Designing an antibody against a Phycisphaerae acylphosphatase

The target is acylphosphatase from Phycisphaerae: MSSGKVRRSTSFHGRVQGVGFRATVQSIARMHRVSGWVRNEADGSVRCIAEGIGTDLDAFHDAILVRMDAFVTSYRSSESEASDEYRAFVIRD

The starting antibody Fv, with its heavy chain (HC) and light chain (LC) each numbered sequentially: VH: EVQLVESGGGLVQPGGSLRLSCAASGFTSSNYVDHWVRQAPGKGLEWVGALLPFGTTYYNSNLKSRFTISRDTSKNTVYLQMNSLRAEDTAVYYCARFDLLGPSGGAEYWGQGTLVTVSS VL: DIQMTQSPSSLSASVGDRVTITCRASESVGIYLSWYQQKPGKAPKLLIYNADNLESGVPSRFSGSGSGTDFTLTISSLQPEDFATYYCKQSFRFPNTFGQGTKVEIK

Co-folded model of the target and the binder:
């Protein structure tokens, strides 16, 4: 039973840099019980690490996709064991 | 080719329940928002609800206590469970799949609709 | 909920006419406005997404404009196959909402 915290790593692709993507993700994170970070990557993608309970992560990621649907063309996610190292959700760069 | 096919419509008495199915085929990639939209005879389109890629659901404010959307990924099928049916629920029910992240940025697919008639 | 109001409710026009349909949102929906065409007995067909982007396979005589609360669908030269009912839909916020529809009849 996976009722505990998980870590979800997501890479967002498309016209995702220079459009306020990271600030939007952080704003959404304040409305959900998630912690972690979001960062621009050298390949033009945006990487998001989020930890929380699975259903909270699902709602968080769905909110991002809906809000940024005009800019995102694809994404990939993977899950792993939560590290519990994050206390807030922050922008990195 | 991509296809959405609704089924499960029919005649049901007031107070009854019905589960509609939306079978999806030919979809290969991308993440989709699945919608249910209904249209009463001679009336306009009414949005019923949506199921988002990670499983979040949203509903028409007037229907959310009676209607539930779910997915069986092993069957590539989305369901609309309708309970406590009333005469005003009589409509053609469409499923629609919006390619949230598709190359065209707006690719949208519709089924043919299935008729639900709620009558004594 | 965001209410979408279309004008007019119906109109009659001749082949070749320029037809304009408007859609007003009760609060800003940004650019998240789509237009649909529906013919009798058929499912709706997406014409315009994100206010002004033409869906693949839709004739170039269709165009959309607007942002915020006021949006317009224009058919530059009405054709016999354009006899249909047209709907706007906002997707800015859930629940999504449709306008009440505009029936276009050919004289």
């Amino acid at each position: 039973m996976s009722s505990g915290k998980v870590r979800r790593s997501t890479s967002f692709h498309g016209r995702v840099q220079g459009v306020g993507f990271r600030a939007t993700v952080q704003s959404i994170a304040r409305m959900h019980r998630v912690s972690g970070w979001v960062r621009n990557e050298a390949d033009g993608s945006v990487r998001c690490i989020a930890e929380g309970i699975g259903t909270d992560l699902d709602a968080f990621h769905d909110a991002i996709l809906v809000r940024m649907d005009a800019f995102v063309t694809s994404y990939r996610s993977s899950e792993s064991e939560a590290s519990d190292e994050y206390r807030a959700f922050v922008i990195r760069d | 080719e991509v296809q959405l096919v609704e089924s499960g419509g029919g005649l049901v008495q007031p107070g009854g329940s019905l589960r509609l199915s939306c079978a999806a085929s030919g979809f290969t990639s991308s993440n989709y928002v699945d919608h249910w939209v209904r249209q009463a005879p001679g009336k306009g389109l009414e949005w019923v609800g949506a199921l988002l890629p990670f499983g979040t659901t949203y509903y028409n404010s007037n229907l959310k206590s009676r209607f539930t959307i779910s997915r069986d990924t092993s069957k590539n099928t989305v369901y609309l469970q309708m309970n406590s049916l009333r005469a005003e629920d009589t409509a053609v029910y469409y499923c629609a799949r919006f390619d949230l992240l598709g190359p065209s940025g707006g690719a949208e697919y519709w089924g043919q609709g299935t008729l639900v008639t709620v009558s004594s | 909920d965001i209410q979408m109001t279309q004008s007019p409710s119906s109109l009659s026009a001749s082949v070749g006419d320029r037809v304009t349909i408007t859609c007003r949102a009760s609060e800003s929906v940004g650019i998240y406005l789509s237009w649909y065409q529906q013919k009798p007995g058929k499912a709706p067909k997406l014409l315009i997404y994100n206010a002004d982007n033409l869906e693949s396979g839709v004739p170039s005589r269709f165009s959309g404009s607007g942002s915020g609360t006021d949006f317009t669908l224009t058919i530059s030269s009405l054709q016999p196959e354009d006899f249909a009912t047209y709907y706007c839909k906002q997707s800015f916020r859930f629940p999504n909402t449709f306008g009440q529809g505009t029936k276009v009849e050919i004289k």

Every structure and binding effect described here is a computed prediction, not a measurement.

1. Problem: What happens when HC Leu52, in CDR-H2, changes to Ile? Solution: The variant is expected to be a much weaker binder. Leu52 rests against Asp62 and Val66 on a target helix, whereas the Ile variant cannot be reliably placed on the target. Ile branches closer to the backbone, which suggests that shape matters here beyond hydrophobicity. The starting design remains the running best.

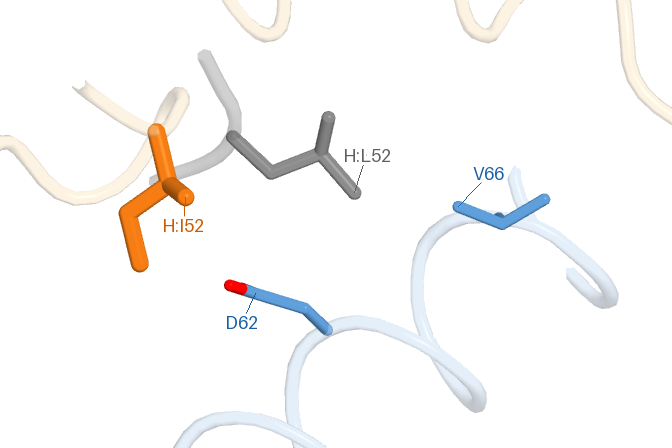
HC Leu52 to Ile, with the old side chain in gray, the new one in orange, and target Asp62 and Val66 in blue. Throughout, dashed lines are the polar contacts of just the one model drawn; the discussion ignores those that don't recur across predictions.

2. Problem: How does HC Thr56 to His, in the same loop, fare? Solution: It is predicted to impair binding severely. Thr56 lies against target Asp62 and hydrogen bonds to it through both backbone and hydroxyl. With His, no dependable binding arrangement emerges. The larger ring probably cannot reproduce that close fit, and Thr stays.

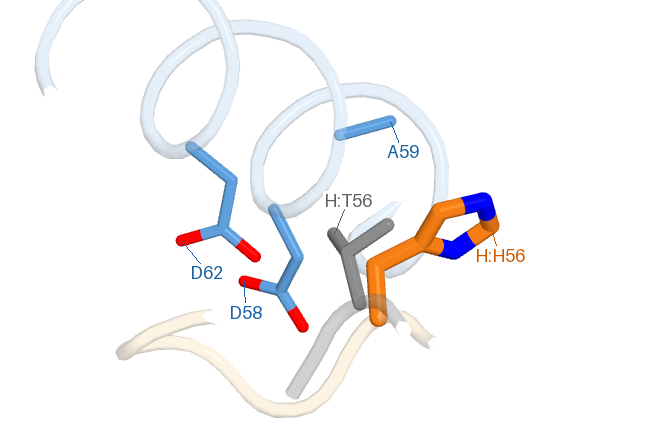
HC Thr56 to His, near target Asp58, Ala59 and Asp62.

3. Problem: What follows from HC Pro53 to Arg, also in CDR-H2? Solution: This is predicted to destabilize the complex greatly. Pro53 sits on target Leu65, while the Arg variant's position is uncertain. A long, charged side chain is a poor partner for leucine, and losing proline may also loosen the loop. The substitution is dropped.

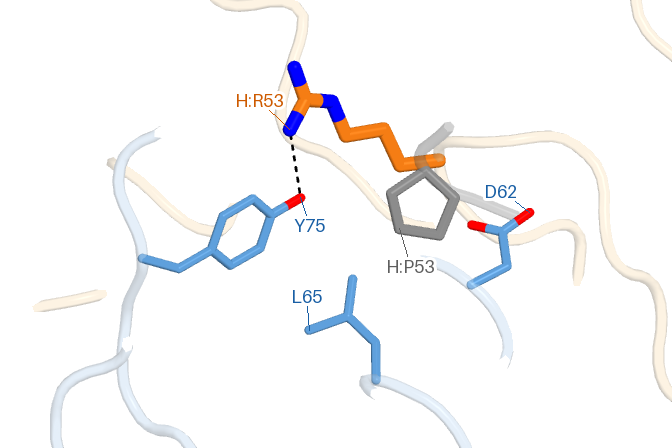
HC Pro53 to Arg, beside target Asp62, Leu65 and Tyr75.

4. Problem: What does HC Phe54 to Asp do? Solution: A much weaker binder is expected. The Phe54 ring nestles among target Arg8, Asp58, His61, Asp62, Leu65 and Tyr75, and its backbone hydrogen bonds to Asp62. The Asp variant has no trustworthy placement. It likely gives up that broad packing while bringing a negative charge close to two target aspartates. Phe is retained.

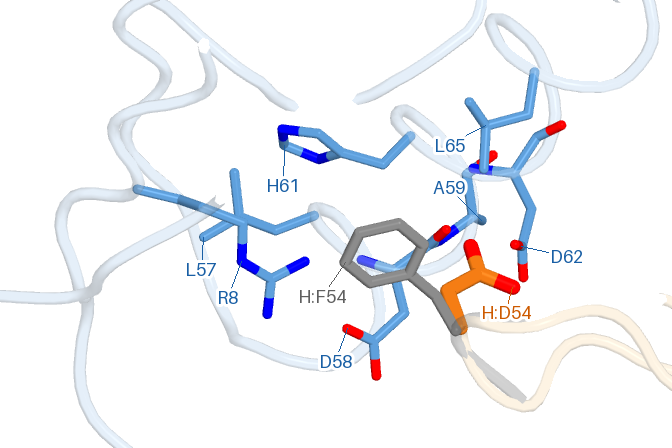
HC Phe54 to Asp, laid onto the earlier design's pose, among target Arg8, Asp58, His61, Asp62 and Leu65.

5. Problem: What is the effect of HC Thr56 to Ala? Solution: It is predicted to impair binding. Ala lacks the hydroxyl that Thr offers target Asp62, and the binding arrangement again becomes uncertain. Since both a larger and a smaller residue lose ground, that hydrogen bond probably matters. The starting design is still the running best.

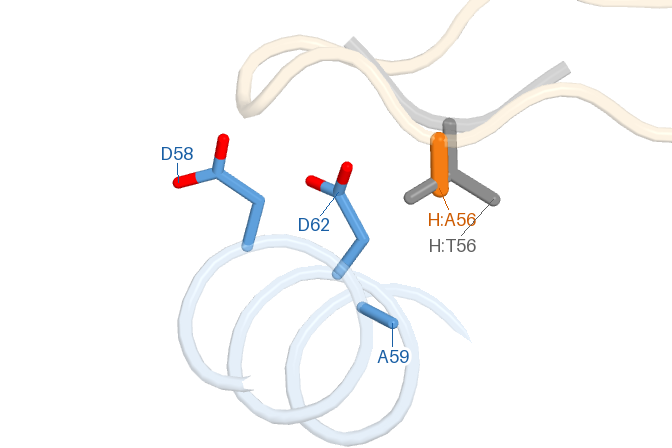
HC Thr56 to Ala, near target Asp58, Ala59 and Asp62.

6. Problem: How does HC Leu101 to Ile, in CDR-H3, compare? Solution: Predicted binding is about the same. Leu101 touches target Leu65 and the stretch from Val72 to Tyr75, which runs into a strand; Ile keeps only Thr73. Losing so much contact at no clear cost suggests that this packing is dispensable. The running best keeps Leu.

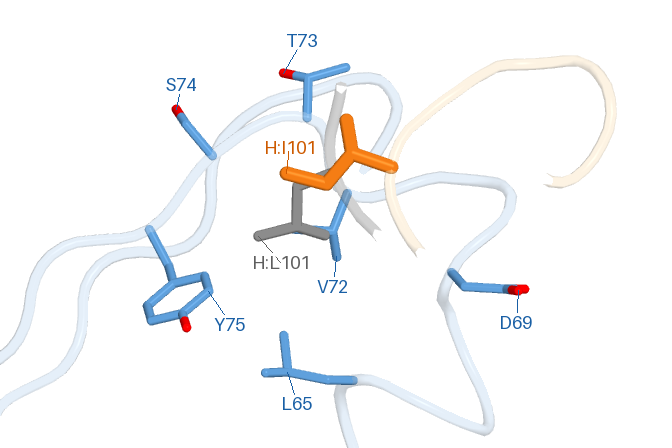
HC Leu101 to Ile, with target Leu65, Asp69 and Val72 through Tyr75.

7. Problem: What comes of LC Tyr32 to His, in CDR-L1? Solution: The variant is expected to be a stronger binder. Tyr32 only grazes target Arg67, Asp69 and Ala70, and His makes no lasting contact, so the contacts do not explain the gain. This variant becomes the running best.

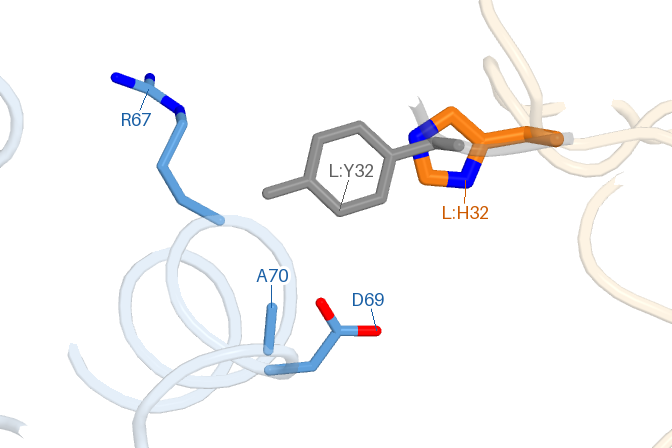
LC Tyr32 to His, near target Arg67, Asp69 and Ala70.

8. Problem: How does the running best respond to HC Phe54 to Trp? Solution: The substitution is predicted to destabilize the complex severely. Phe fits between target helix residues and the strand residues Arg8 and Tyr75, but the Trp variant cannot be positioned with confidence. Aromatic character is apparently not enough, and the double ring may be too large. Phe stays.

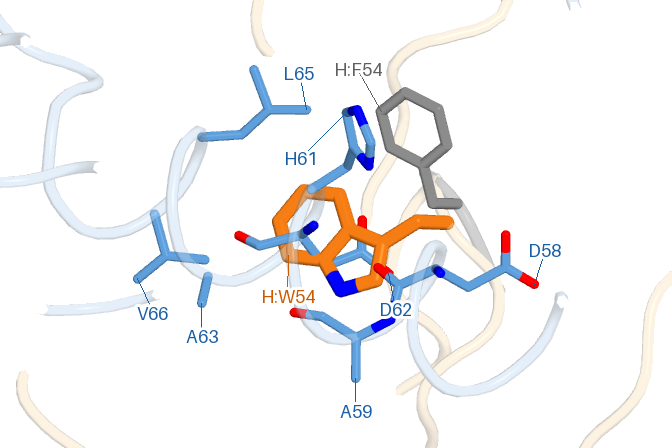
HC Phe54 to Trp, laid onto the earlier design's pose, with target Asp58, His61, Asp62, Leu65 and Val66.

9. Problem: What happens with LC Gly30 to Asp, in CDR-L1? Solution: It is predicted to improve binding. Neither residue touches the target consistently at this stage, so any benefit is presumably indirect, perhaps through loop shape or longer-range electrostatics. Asp30 joins His32 in the running best.

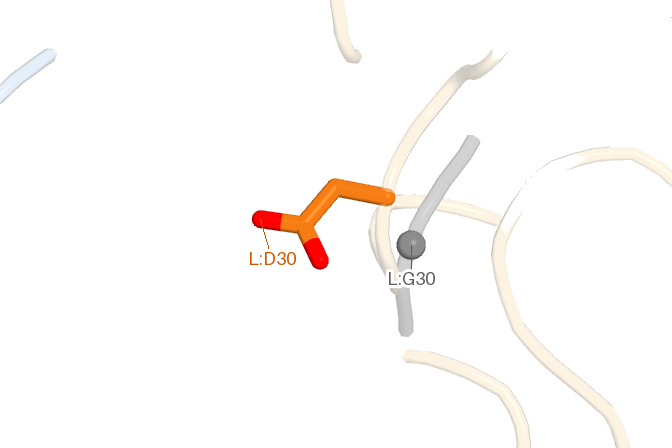
LC Gly30 to Asp, with no target residue close enough to be drawn.

10. Problem: What do HC Tyr58 to Val, LC His32 to Phe and LC Ser91 to Arg do together? Solution: They are predicted to stabilize the complex. None of the old residues holds a steady target contact. Now LC Arg91, in CDR-L3, forms a salt bridge with target Asp69, hydrogen bonds to the backbone of Asp69 and Ala70, and leans on Ala70. LC Phe32 covers target Ala70 and Phe71, while HC Val58 brushes Val66. A positive charge and a nonpolar ring plausibly suit this helix end, which is both acidic and hydrophobic, though no single substitution can be credited. The antibody also shifts: HC Asn31 gains a hydrogen bond to the target Tyr75 backbone, and HC Leu52 gains packing on Leu65 and Val66. HC Phe54 loses its packing on Leu65 and Tyr75, and HC Leu100 leaves Leu65. All three substitutions enter the running best.

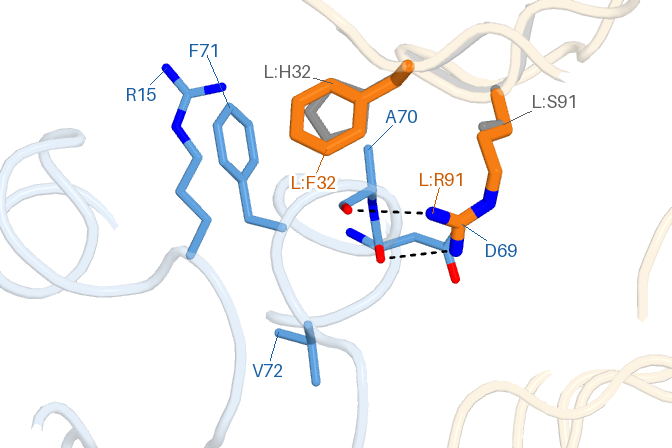
LC Ser91 to Arg and His32 to Phe, with the old binder laid onto the new pose, near target Arg15, Asp69, Ala70 and Phe71.

11. Problem: How do HC Phe54 to Trp, HC Gly106 to Ile and LC Phe94 to Ser fare in combination? Solution: The variant is expected to be a far weaker binder. Beforehand, HC Phe54 contacts target Arg8, Asp58, His61 and Asp62, HC Gly106 makes a backbone-to-backbone hydrogen bond with Thr73, and LC Phe94 lies on Val66 and Asp69. Afterward, no reliable placement remains. Trp54 was already costly alone and may account for the loss, although Ile could crowd the strand and Ser offers little nonpolar surface. None is kept.

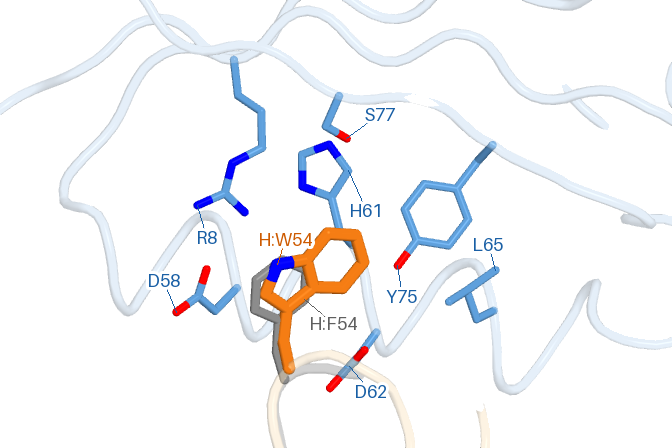
HC Phe54 to Trp, among target Arg8, Asp58, His61, Asp62, Leu65 and Tyr75.

12. Problem: What results from HC Leu101 to His? Solution: It is predicted to improve binding greatly. In the shifted complex, Leu101 only skims target Ser74 and Arg76; His skims both, plus Tyr75. A polar ring may suit this strand surface better than Leu or Ile, but such light contacts do not account for the size of the gain. His101 is carried into the running best.

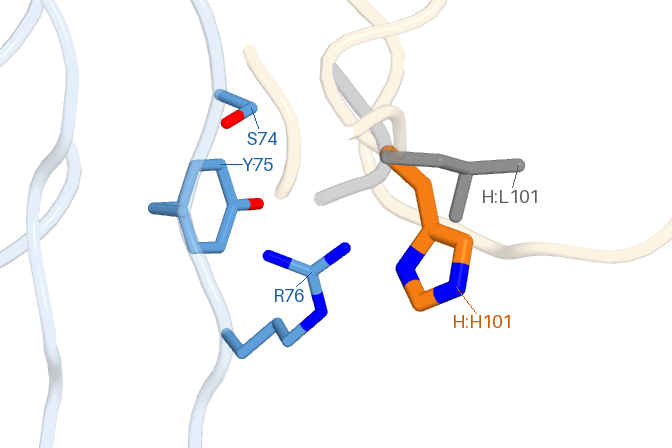
HC Leu101 to His, beside target Ser74, Tyr75 and Arg76.

13. Problem: What about HC Leu100 to Phe, LC Phe32 to Tyr and LC Phe94 to Asp together? Solution: A large destabilization of the complex is predicted. HC Leu100 rests on target Tyr75 and hydrogen bonds with it backbone to backbone, LC Phe32 covers Ala70 and Phe71, and LC Phe94 covers Val66 and Asp69. The variant's placement is unresolved. Asp94 might repel target Asp69, and the other two might crowd their sites, but the effects cannot be separated. The running best is unchanged.

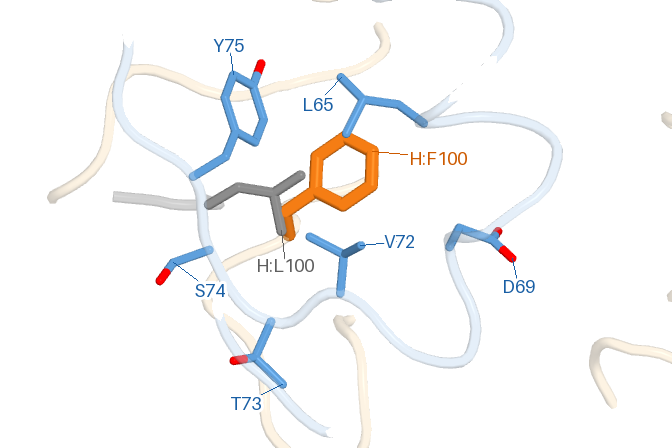
HC Leu100 to Phe, with target Leu65, Asp69 and Val72 through Tyr75.

14. Problem: What does HC Thr56 to Asn do? Solution: This variant is expected to be a weaker binder. Asn keeps the backbone hydrogen bond and the packing against target Asp62, but loses the side-chain hydrogen bond. Together with the His and Ala results, this points to Thr's well-placed hydroxyl as the useful feature. Thr remains.

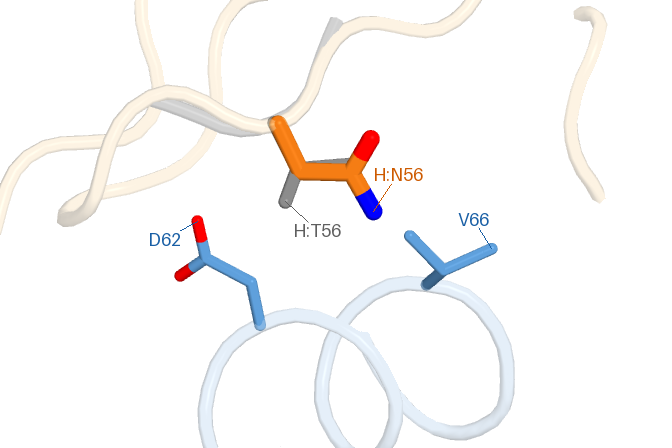
HC Thr56 to Asn, near target Asp62 and Val66.

15. Problem: What is the joint effect of LC Phe32 to Ala, Phe92 to Tyr and Phe94 to Leu? Solution: They are predicted to impair binding. Ala32 loses target Phe71 and scarcely reaches Ala70, Tyr92 keeps its predecessor's contact with Phe71, and Leu94 holds Val66 but loses Asp69. Elsewhere, LC Arg91 trades packing on Ala70 for Asp69, and HC Leu100 picks up Thr73. Thinner coverage of the helix end is a plausible cause, though no substitution is isolated. All three are discarded.

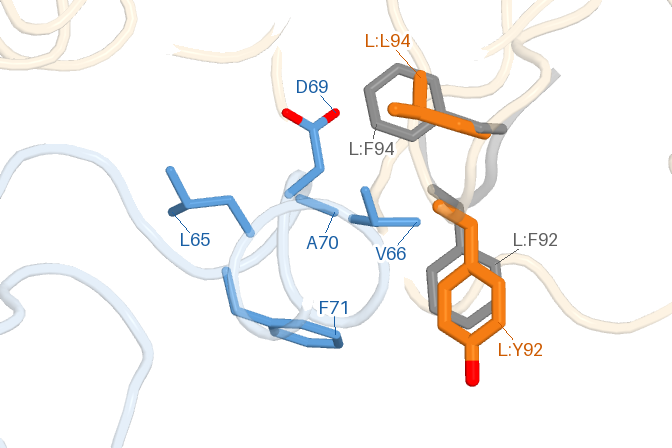
LC Phe94 to Leu and Phe92 to Tyr, with target Val66, Asp69, Ala70 and Phe71.

The overall best is variant 12, which carries HC Tyr58 to Val, HC Leu101 to His, LC Gly30 to Asp, LC Tyr32 to Phe (by way of His) and LC Ser91 to Arg. It is expected to be a much stronger binder than the starting design, and its interface is modelled with confidence.

Its sequence is: VH: EVQLVESGGGLVQPGGSLRLSCAASGFTSSNYVDHWVRQAPGKGLEWVGALLPFGTTVYNSNLKSRFTISRDTSKNTVYLQMNSLRAEDTAVYYCARFDLHGPSGGAEYWGQGTLVTVSS VL: DIQMTQSPSSLSASVGDRVTITCRASESVDIFLSWYQQKPGKAPKLLIYNADNLESGVPSRFSGSGSGTDFTLTISSLQPEDFATYYCKQRFRFPNTFGQGTKVEIK

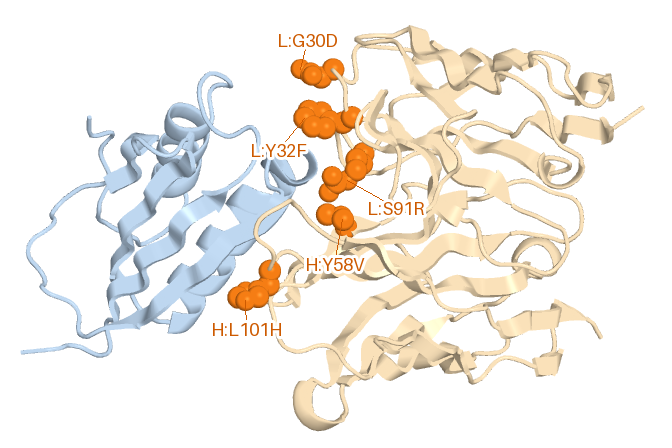
The whole final complex, with the target pale blue, the binder pale orange and side chains that differ from the start as orange spheres.

On this target, the predictions favor a closely fitted CDR-H2 along the helix. HC Leu52 and Pro53 supply nonpolar packing around target Leu65, Phe54 lays a single ring against Asp58, His61 and Asp62, and Thr56 offers a hydroxyl to Asp62. The backbone of HC residues 54 to 56 also hydrogen bonds to that aspartate.

At the helix end, they favor aromatic side chains at LC 32, 92 and 94 over target Val66, Ala70 and Phe71, with LC Arg91 opposite Asp69, although the evidence comes from combined substitutions. LC Asp30 forms a salt bridge with target Arg15 in the final model. Along the strand from target Thr73 to Tyr75, the antibody uses hydrogen bonds from HC Asn31 and the backbone of HC Leu100, Gly102 and Gly106, and His is preferred at HC 101.

The predictions argue against disturbing CDR-H2's fit: Ile at HC 52, Arg at 53, Asp or Trp at 54, and His, Ala or Asn at 56. More tentatively, they disfavor shrinking the light chain's aromatic side chains or placing a negative charge next to target Asp69.